# Fitting a nanobody to a bacterial HMA domain

The surface covered by the binder lay mainly along a helical stretch of a bacterial HMA domain-containing protein. There a histidine, a tyrosine and an isoleucine offered side chains to pack against, beside an acidic glutamate and aspartate. The binder was a nanobody of 120 residues. All structures and binding outcomes below were predicted by computation, with no experimental measurements behind them.

Target sequence: MPRPPAFGGMRLQPGSRSKRPSPRSATRLRNRYMEKKIVKIPAIGGHYSLIEMRDELSLLEGVKDVKVDITTKQARFIWETPATWEKIKERISAIGYPPQE

Starting nanobody: EVQLVESGGGLVQAGGSLRLSCAASGFTLSTYNNYWYRQAPGKEREWVAAITINGNTYYADSVKGRFTISRDNSKNTVYLQMNSLKPEDTAVYYCNVFRPRVGGTREDYWGQGTQVTVSS

The predicted pose of the binder on its target:
Amino acid sequence: MPRPPAFGGMRLQPGSRSKRPSPRSATRLRNRYMEKKIVKIPAIGGHYSLIEMRDELSLLEGVKDVKVDITTKQARFIWETPATWEKIKERISAIGYPPQE
Amino acid sequence: EVQLVESGGGLVQAGGSLRLSCAASGFTLSTYNNYWYRQAPGKEREWVAAITINGNTYYADSVKGRFTISRDNSKNTVYLQMNSLKPEDTAVYYCNVFRPRVGGTREDYWGQGTQVTVSS
Repeated sequence: MPRPPAFGGMRLQPGSRSKRPSPRSATRLRNRYMEKKIVKIPAIGGHYSLIEMRDELSLLEGVKDVKVDITTKQARFIWETPATWEKIKERISAIGYPPQE
Repeated sequence: EVQLVESGGGLVQAGGSLRLSCAASGFTLSTYNNYWYRQAPGKEREWVAAITINGNTYYADSVKGRFTISRDNSKNTVYLQMNSLKPEDTAVYYCNVFRPRVGGTREDYWGQGTQVTVSS
């Protein structure tokens, strides 16, 4: 995953460097990582199920990949922040693909 | 009565172009996701392209950049523009409409197909 380029002027503060990084840096900028979940979705019926789920999830920032196995009815979701499993689950359930957990 | 009728197939030389049409009757095409599939002799039917209710388009890797799916709602018709055709694109092409199983309602309709033959 390409790192975002940092832009902006950087200048040395000559005063005391007693401040630690702001709390927001810790919550916003951890190593980017992708989360993965494999679940059974009994309503998967064919390739169309993959297309429907991908199209719905295209509206959700952070979803990176969706794959399905039509035979096993399993789906694999890969995402990063701001997407979460709960948002993914909510969206696919609303269009008829509730996962078994 | 729901019908999907494909047309526009034929014989074309490699590198050529064809435009397939899928005309729908008995329902409004734009209220469903629309799909193109193809089946070459001795092979399983494979998905080619989709245009969704939201107007988004999706393509199989083997055709991405060469094929374009589009929809004309005033003519209740879906198109597949096929450019830079290769002999491996030779197949019967099928139009398909399918809707999710929400509330138990499901419609799965196929046309009869149109033959595309790409000679080298």

Residues are numbered sequentially along each chain, not by an antibody convention. In the starting model, binder Y35 in CDR1 rested against target Y48 and I51, and framework W47 against target H47 and I51. In CDR2, A50 and Y58 also met target I51, while T52, N54, N56 and Y58 hydrogen-bonded to target D55. From CDR3, F98 packed against target Y48 and R106 hydrogen-bonded to it.

Each candidate was made from the best design so far, the incumbent, and compared with it. Substitutions always refer to the binder.

## Candidate 1: Y35W and T52Y

The combined Y35W and T52Y change was predicted to hurt binding severely. No reliable pose emerged to replace the one in which binder Y35 met target Y48 and I51, and binder T52 bonded to target D55. Both substitutions added bulk at occupied sites, so crowding was plausible, but neither could be blamed individually. The starting design remained the incumbent.

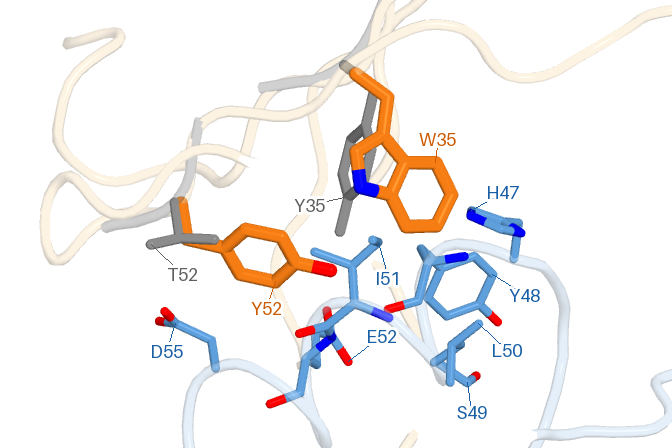
Y35W and T52Y overlaid on the incumbent's pose near target Y48, I51 and D55, with old side chains in gray, new ones in orange and target residues in blue. Dashes in these pictures mark polar contacts in a single prediction; the text goes by what most predictions agree on, which may be fewer bonds.

## Candidate 2: N54D

After N54D, the predicted affinity for the target was far lower. The CDR2 asparagine had hydrogen-bonded to target D55, and the variant could not be placed with confidence. Aspartate resembles asparagine in shape but replaces its donor amide with a negative charge, which probably turned attraction into repulsion. The substitution was discarded.

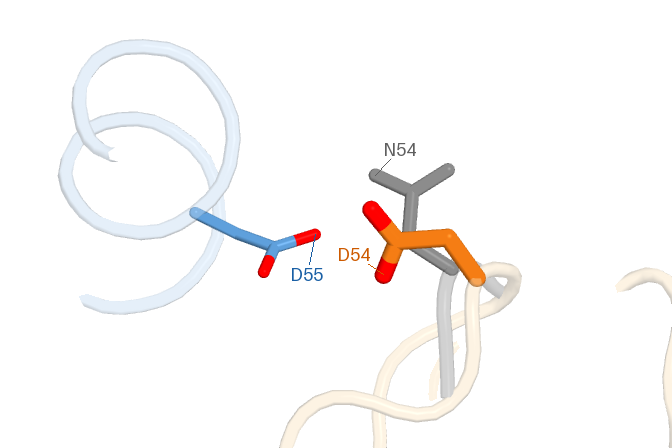
N54D overlaid on the incumbent's pose beside target D55.

## Candidate 3: T52E and R99N

There was reason to expect that T52E with R99N made binding weaker. The nanobody adopted a different pose, with binder position 52 lying against target I70 instead of bonding to D55. In CDR3, position 99 exchanged a faint contact with target E52 for an equally faint one with D69. Both substitutions made the binder more negative, which may have disfavored this acidic surface, although their effects were not separated. Neither was kept.

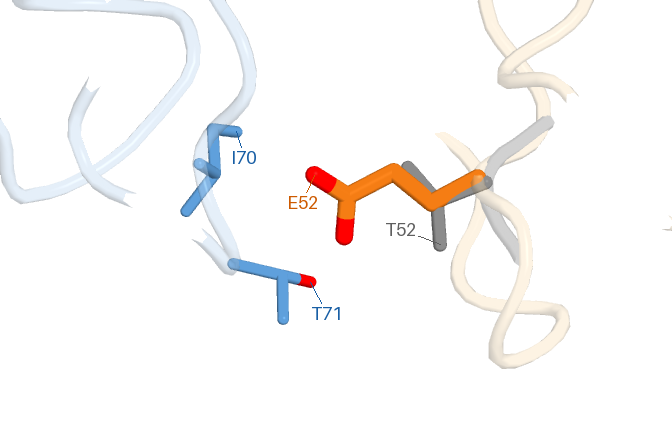
T52E near target I70 and T71, with the old binder overlaid on the new pose.

## Candidate 4: N33K

In the modelling, N33K appeared to compromise binding badly. Binder N33, in CDR1, had only grazed target E52. A lysine might have paired with that glutamate, yet no dependable pose was found. The old contact did not explain so large a loss, and the asparagine stayed.

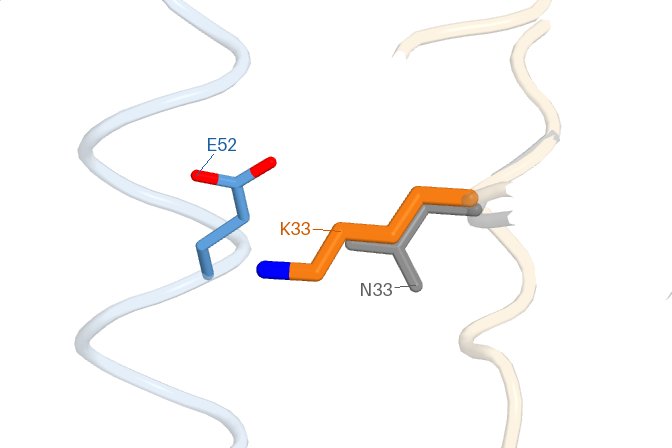
N33K overlaid on the incumbent's pose beside target E52.

## Candidate 5: T52A

The T52A change was predicted to hurt binding greatly. Threonine had both touched target D55 and hydrogen-bonded to it, whereas alanine left the pose uncertain. Alanine adds neither bulk nor charge, so this single substitution suggested that the threonine's hydroxyl, its close fit, or both mattered. T52 was retained.

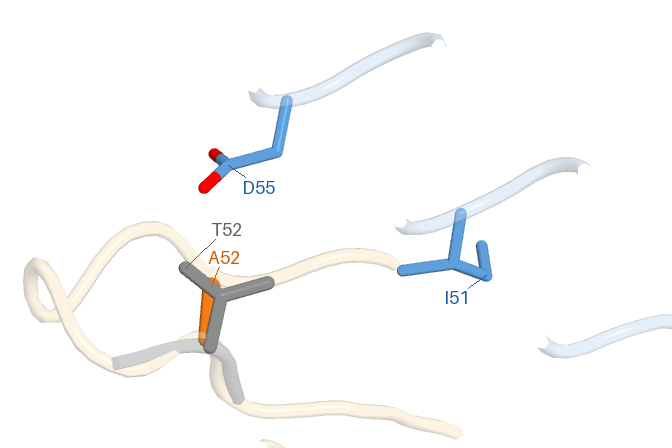
T52A overlaid on the incumbent's pose near target I51 and D55.

## Candidate 6: P100I

After P100I, the computed affinity was lower. The CDR3 proline had made no lasting contact with the target. Isoleucine brushed target E52, I95 and Y97, the pose shifted, and binder F98 gained packing against target E52. Proline restricts the backbone, and losing that restraint may have cost more than the new contacts returned. The incumbent stood.

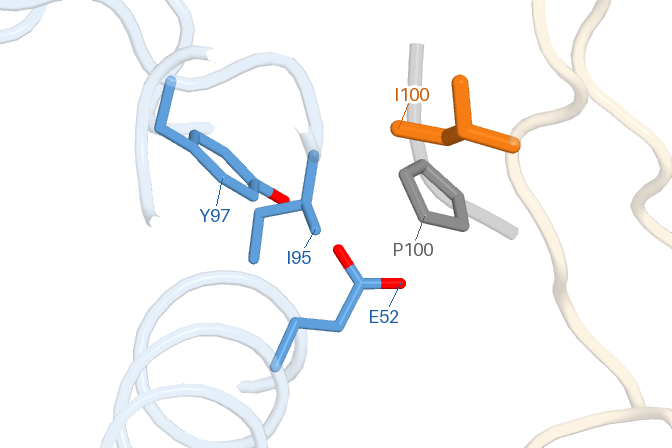
P100I near target E52, I95 and Y97.

## Candidate 7: Y35I

Y35I was expected to make binding much weaker. With the CDR1 tyrosine no longer lying against target Y48 and I51, the model found no convincing pose. Isoleucine is hydrophobic but short and branched near the backbone, and it probably could not fill the space of the ring. It was rejected.

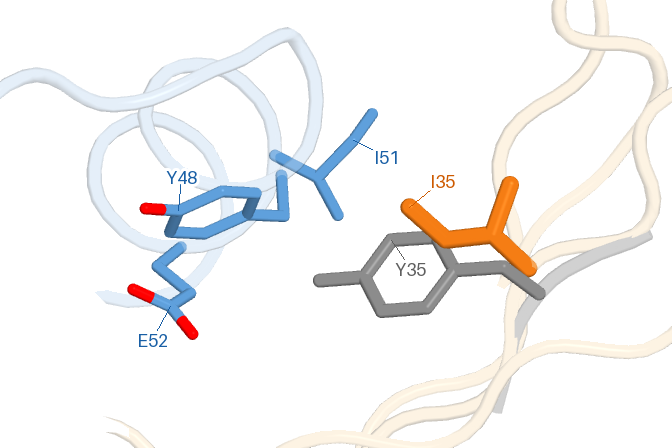
Y35I overlaid on the incumbent's pose near target Y48, I51 and E52.

## Candidate 8: Y35M

By prediction, Y35M appeared to compromise binding, though less than Y35I had. Methionine preserved the packing against target Y48 and I51, and binder F98 picked up contact with target E52. The longer, flexible chain apparently reached where isoleucine could not, without matching the broad, rigid surface of tyrosine. Y35 stayed.

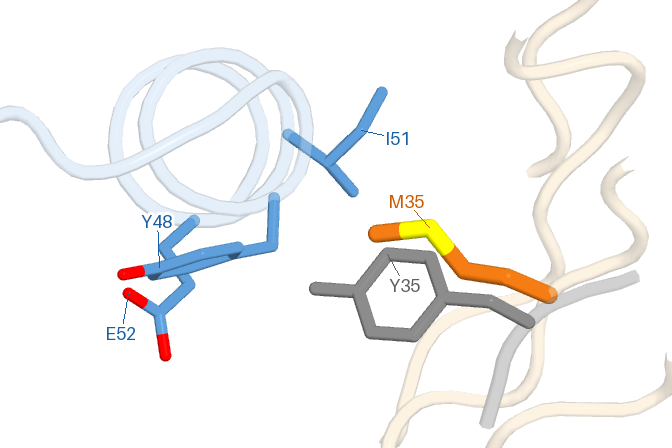
Y35M near target Y48, I51 and E52.

## Candidate 9: N56D and P100K

The N56D and P100K change was predicted to hurt binding severely. Binder N56 had bonded to target D55, while P100 had no steady partner, and the variant yielded no trustworthy pose. Placing one carboxylate beside another was a likely liability, but removing the proline might also have contributed. Both substitutions were dropped.

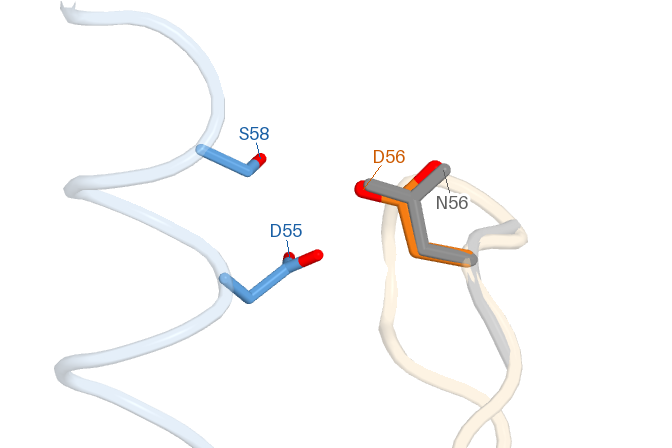
N56D overlaid on the incumbent's pose near target D55 and S58.

## Candidate 10: R106Y

After R106Y, the modelled affinity was far lower. The CDR3 arginine had hydrogen-bonded to target Y48, and with tyrosine in its place the pose was unresolved. Tyrosine can also form hydrogen bonds, so the loss pointed toward arginine's flexible reach or positive charge. The incumbent was unchanged.

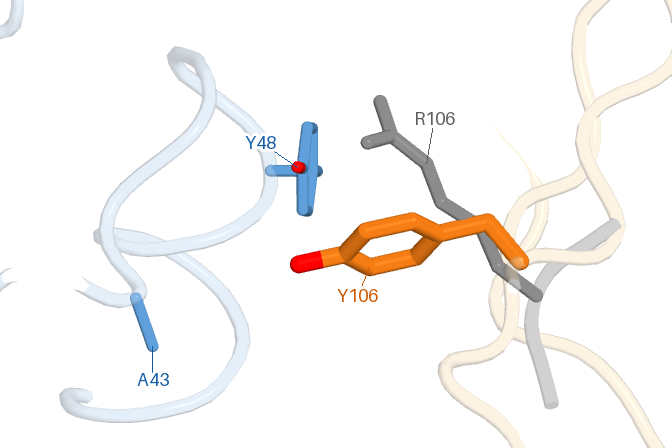
R106Y overlaid on the incumbent's pose near target A43 and Y48.

## Candidate 11: Y35R

There was reason to expect that Y35R made binding much weaker. No credible pose survived the replacement of the ring that had met target Y48 and I51. Arginine has length, as methionine does, but it probably brought a charge into a site better suited to nonpolar packing. It was not kept.

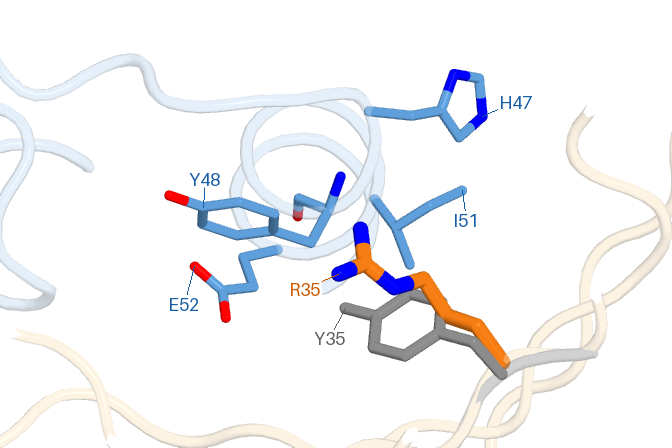
Y35R overlaid on the incumbent's pose near target H47, Y48, I51 and E52.

## Candidate 12: Y35I and N56D

In the calculations, Y35I with N56D appeared to compromise binding heavily. The pair altered both the CDR1 packing against target Y48 and I51 and a CDR2 bond to target D55, and the binder could not be positioned reliably. Y35I had done as much alone, so this revealed little about N56D. The starting design remained the incumbent.

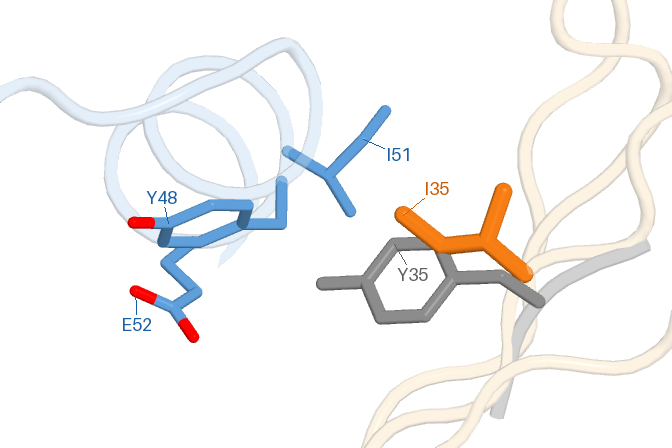
Y35I overlaid on the incumbent's pose beside target Y48, I51 and E52.

## Candidate 13: D108S

The D108S change was predicted to help binding. Neither aspartate nor serine at this CDR3 position kept steady contact with the target, so direct contacts did not explain the gain. The pose shifted, however, and in the new model binder R106 formed a salt bridge with target E52. Removing a negative charge may have freed that arginine or eased repulsion from the acidic surface. This candidate became the incumbent.

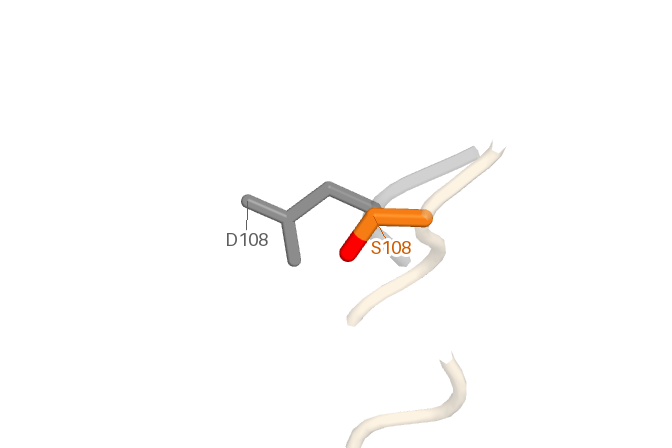
D108S, with no target residue close enough to be drawn.

## Candidate 14: R106H

After R106H, the predicted affinity was lower than that of the new incumbent. Histidine packed against target Y48 and hydrogen-bonded to target E52, but arginine's salt bridge was gone. Being shorter and mostly uncharged at neutral pH, histidine was probably only a partial substitute. R106 was retained.

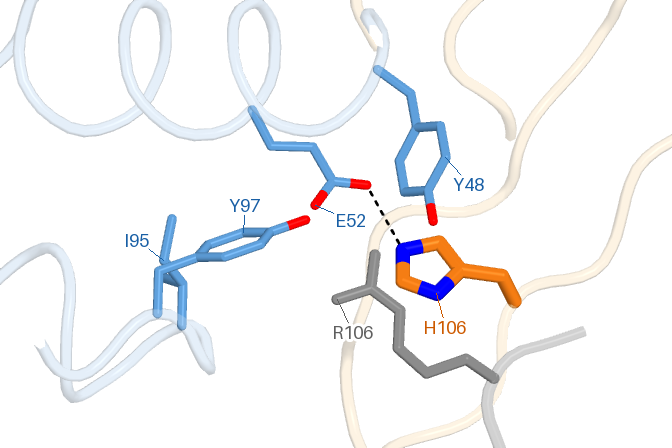
R106H near target Y48, E52, I95 and Y97.

## Candidate 15: R106Y

R106Y, now in the D108S background, was expected to make binding much weaker. The salt bridge to target E52 disappeared, the pose moved, and the tyrosine made only glancing contact with target Y48. Together, the replacements at this position suggested that a long, positive side chain suited it better than a ring. The incumbent stood.

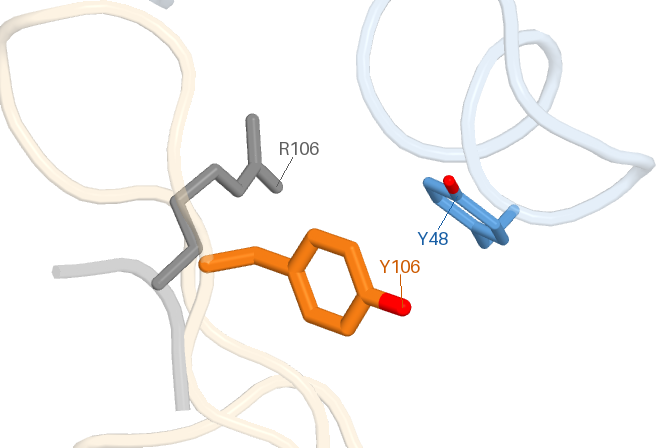
R106Y beside target Y48, with the old binder overlaid on the new pose.

## Candidate 16: F98V and R99H

In the modelling, F98V with R99H appeared to boost binding. Valine packed against target Y48, as phenylalanine had, and histidine skimmed target E52, as arginine had. The unchanged partners left the gain unexplained. Smaller side chains may have let CDR3 settle more comfortably, but neither substitution could be credited alone. Both joined D108S in the new incumbent.

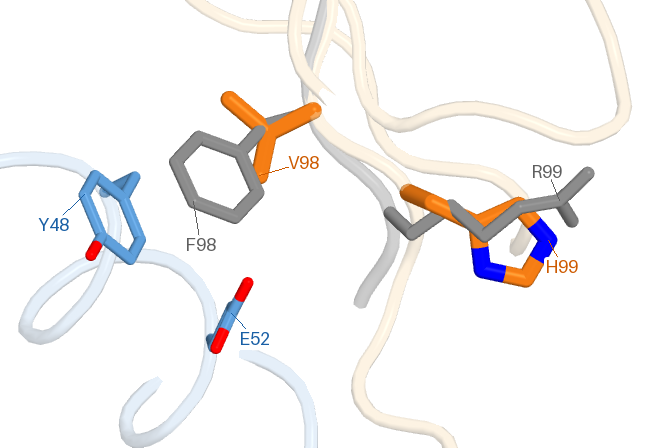
F98V and R99H near target Y48 and E52, with the old binder overlaid on the new pose.

## Candidate 17: A50V and R101L

The A50V and R101L change was predicted to hurt binding greatly. In CDR2, valine still met target I51, as alanine had. In CDR3, leucine lost the arginine's marginal contact with target G96. These modest differences did not account for the loss, although crowding at position 50 or the missing positive charge could have contributed. Neither substitution was kept.

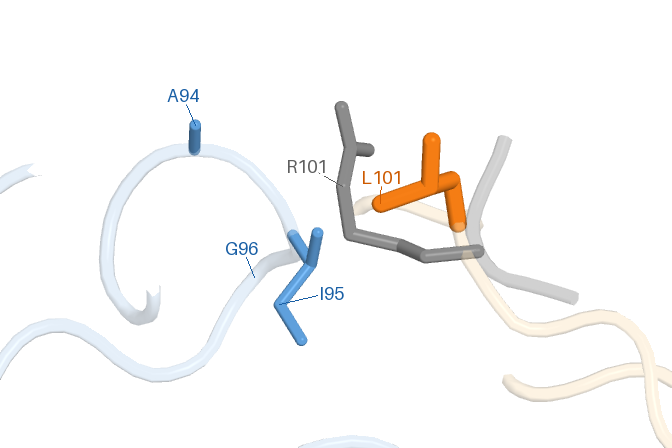
R101L near target A94, I95 and G96.

## Candidate 18: N56E and V98I

After N56E and V98I, the computed affinity was far lower. Binder N56 had bonded to target D55 and V98 had rested against target Y48, but the variant had no dependable pose. Repulsion between the new glutamate and target D55 seemed the likelier cause, since position 98 had earlier accommodated the larger phenylalanine. The substitutions were not tested separately, and both were discarded.

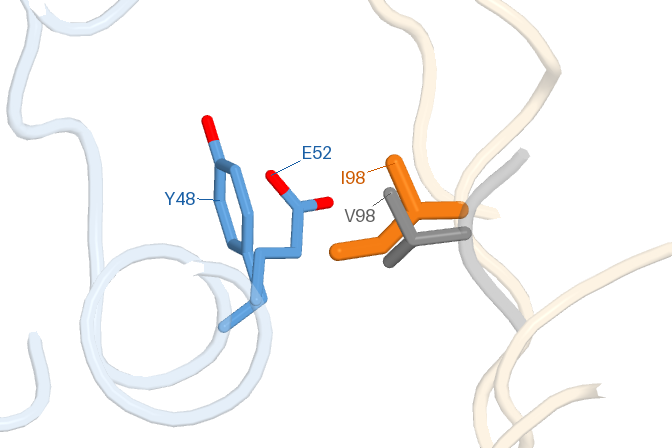
V98I overlaid on the incumbent's pose near target Y48 and E52.

## The final design

Candidate 16, carrying F98V, R99H and D108S, was the best overall. It had a confidently modelled interface and was predicted to bind far better than the starting nanobody.

Final sequence: EVQLVESGGGLVQAGGSLRLSCAASGFTLSTYNNYWYRQAPGKEREWVAAITINGNTYYADSVKGRFTISRDNSKNTVYLQMNSLKPEDTAVYYCNVVHPRVGGTRESYWGQGTQVTVSS

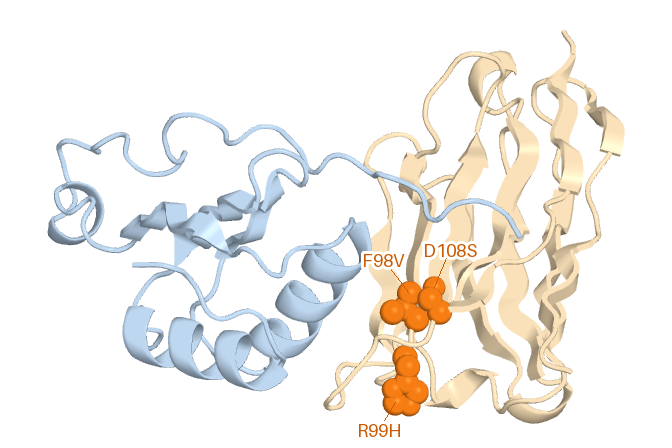
The final complex, with the target in pale blue, the binder in pale orange and side chains that differ from the start as orange spheres.

## What the target wants from a binder

The predictions favored close, nonpolar packing over target H47, Y48 and I51. Tyrosine was preferred at binder position 35 to isoleucine, methionine or arginine, and was supported by W47, A50 and Y58. Valine sufficed at position 98, in combination with H99.

Around target D55, they favored neutral hydrogen-bond donors: binder T52, N54, N56 and Y58. At binder position 106 they favored arginine, which in the final model lay against target Y48, formed a salt bridge with E52 and hydrogen-bonded to Y97. At position 108, away from direct contact, serine was preferred to aspartate.

The predictions argued against acidic side chains facing target D55, most directly at binder position 54, and against trimming T52 to alanine or replacing R106 with a ring. They also disfavored N33K and P100I, so neither an added positive charge nor extra contacts guaranteed stronger predicted binding.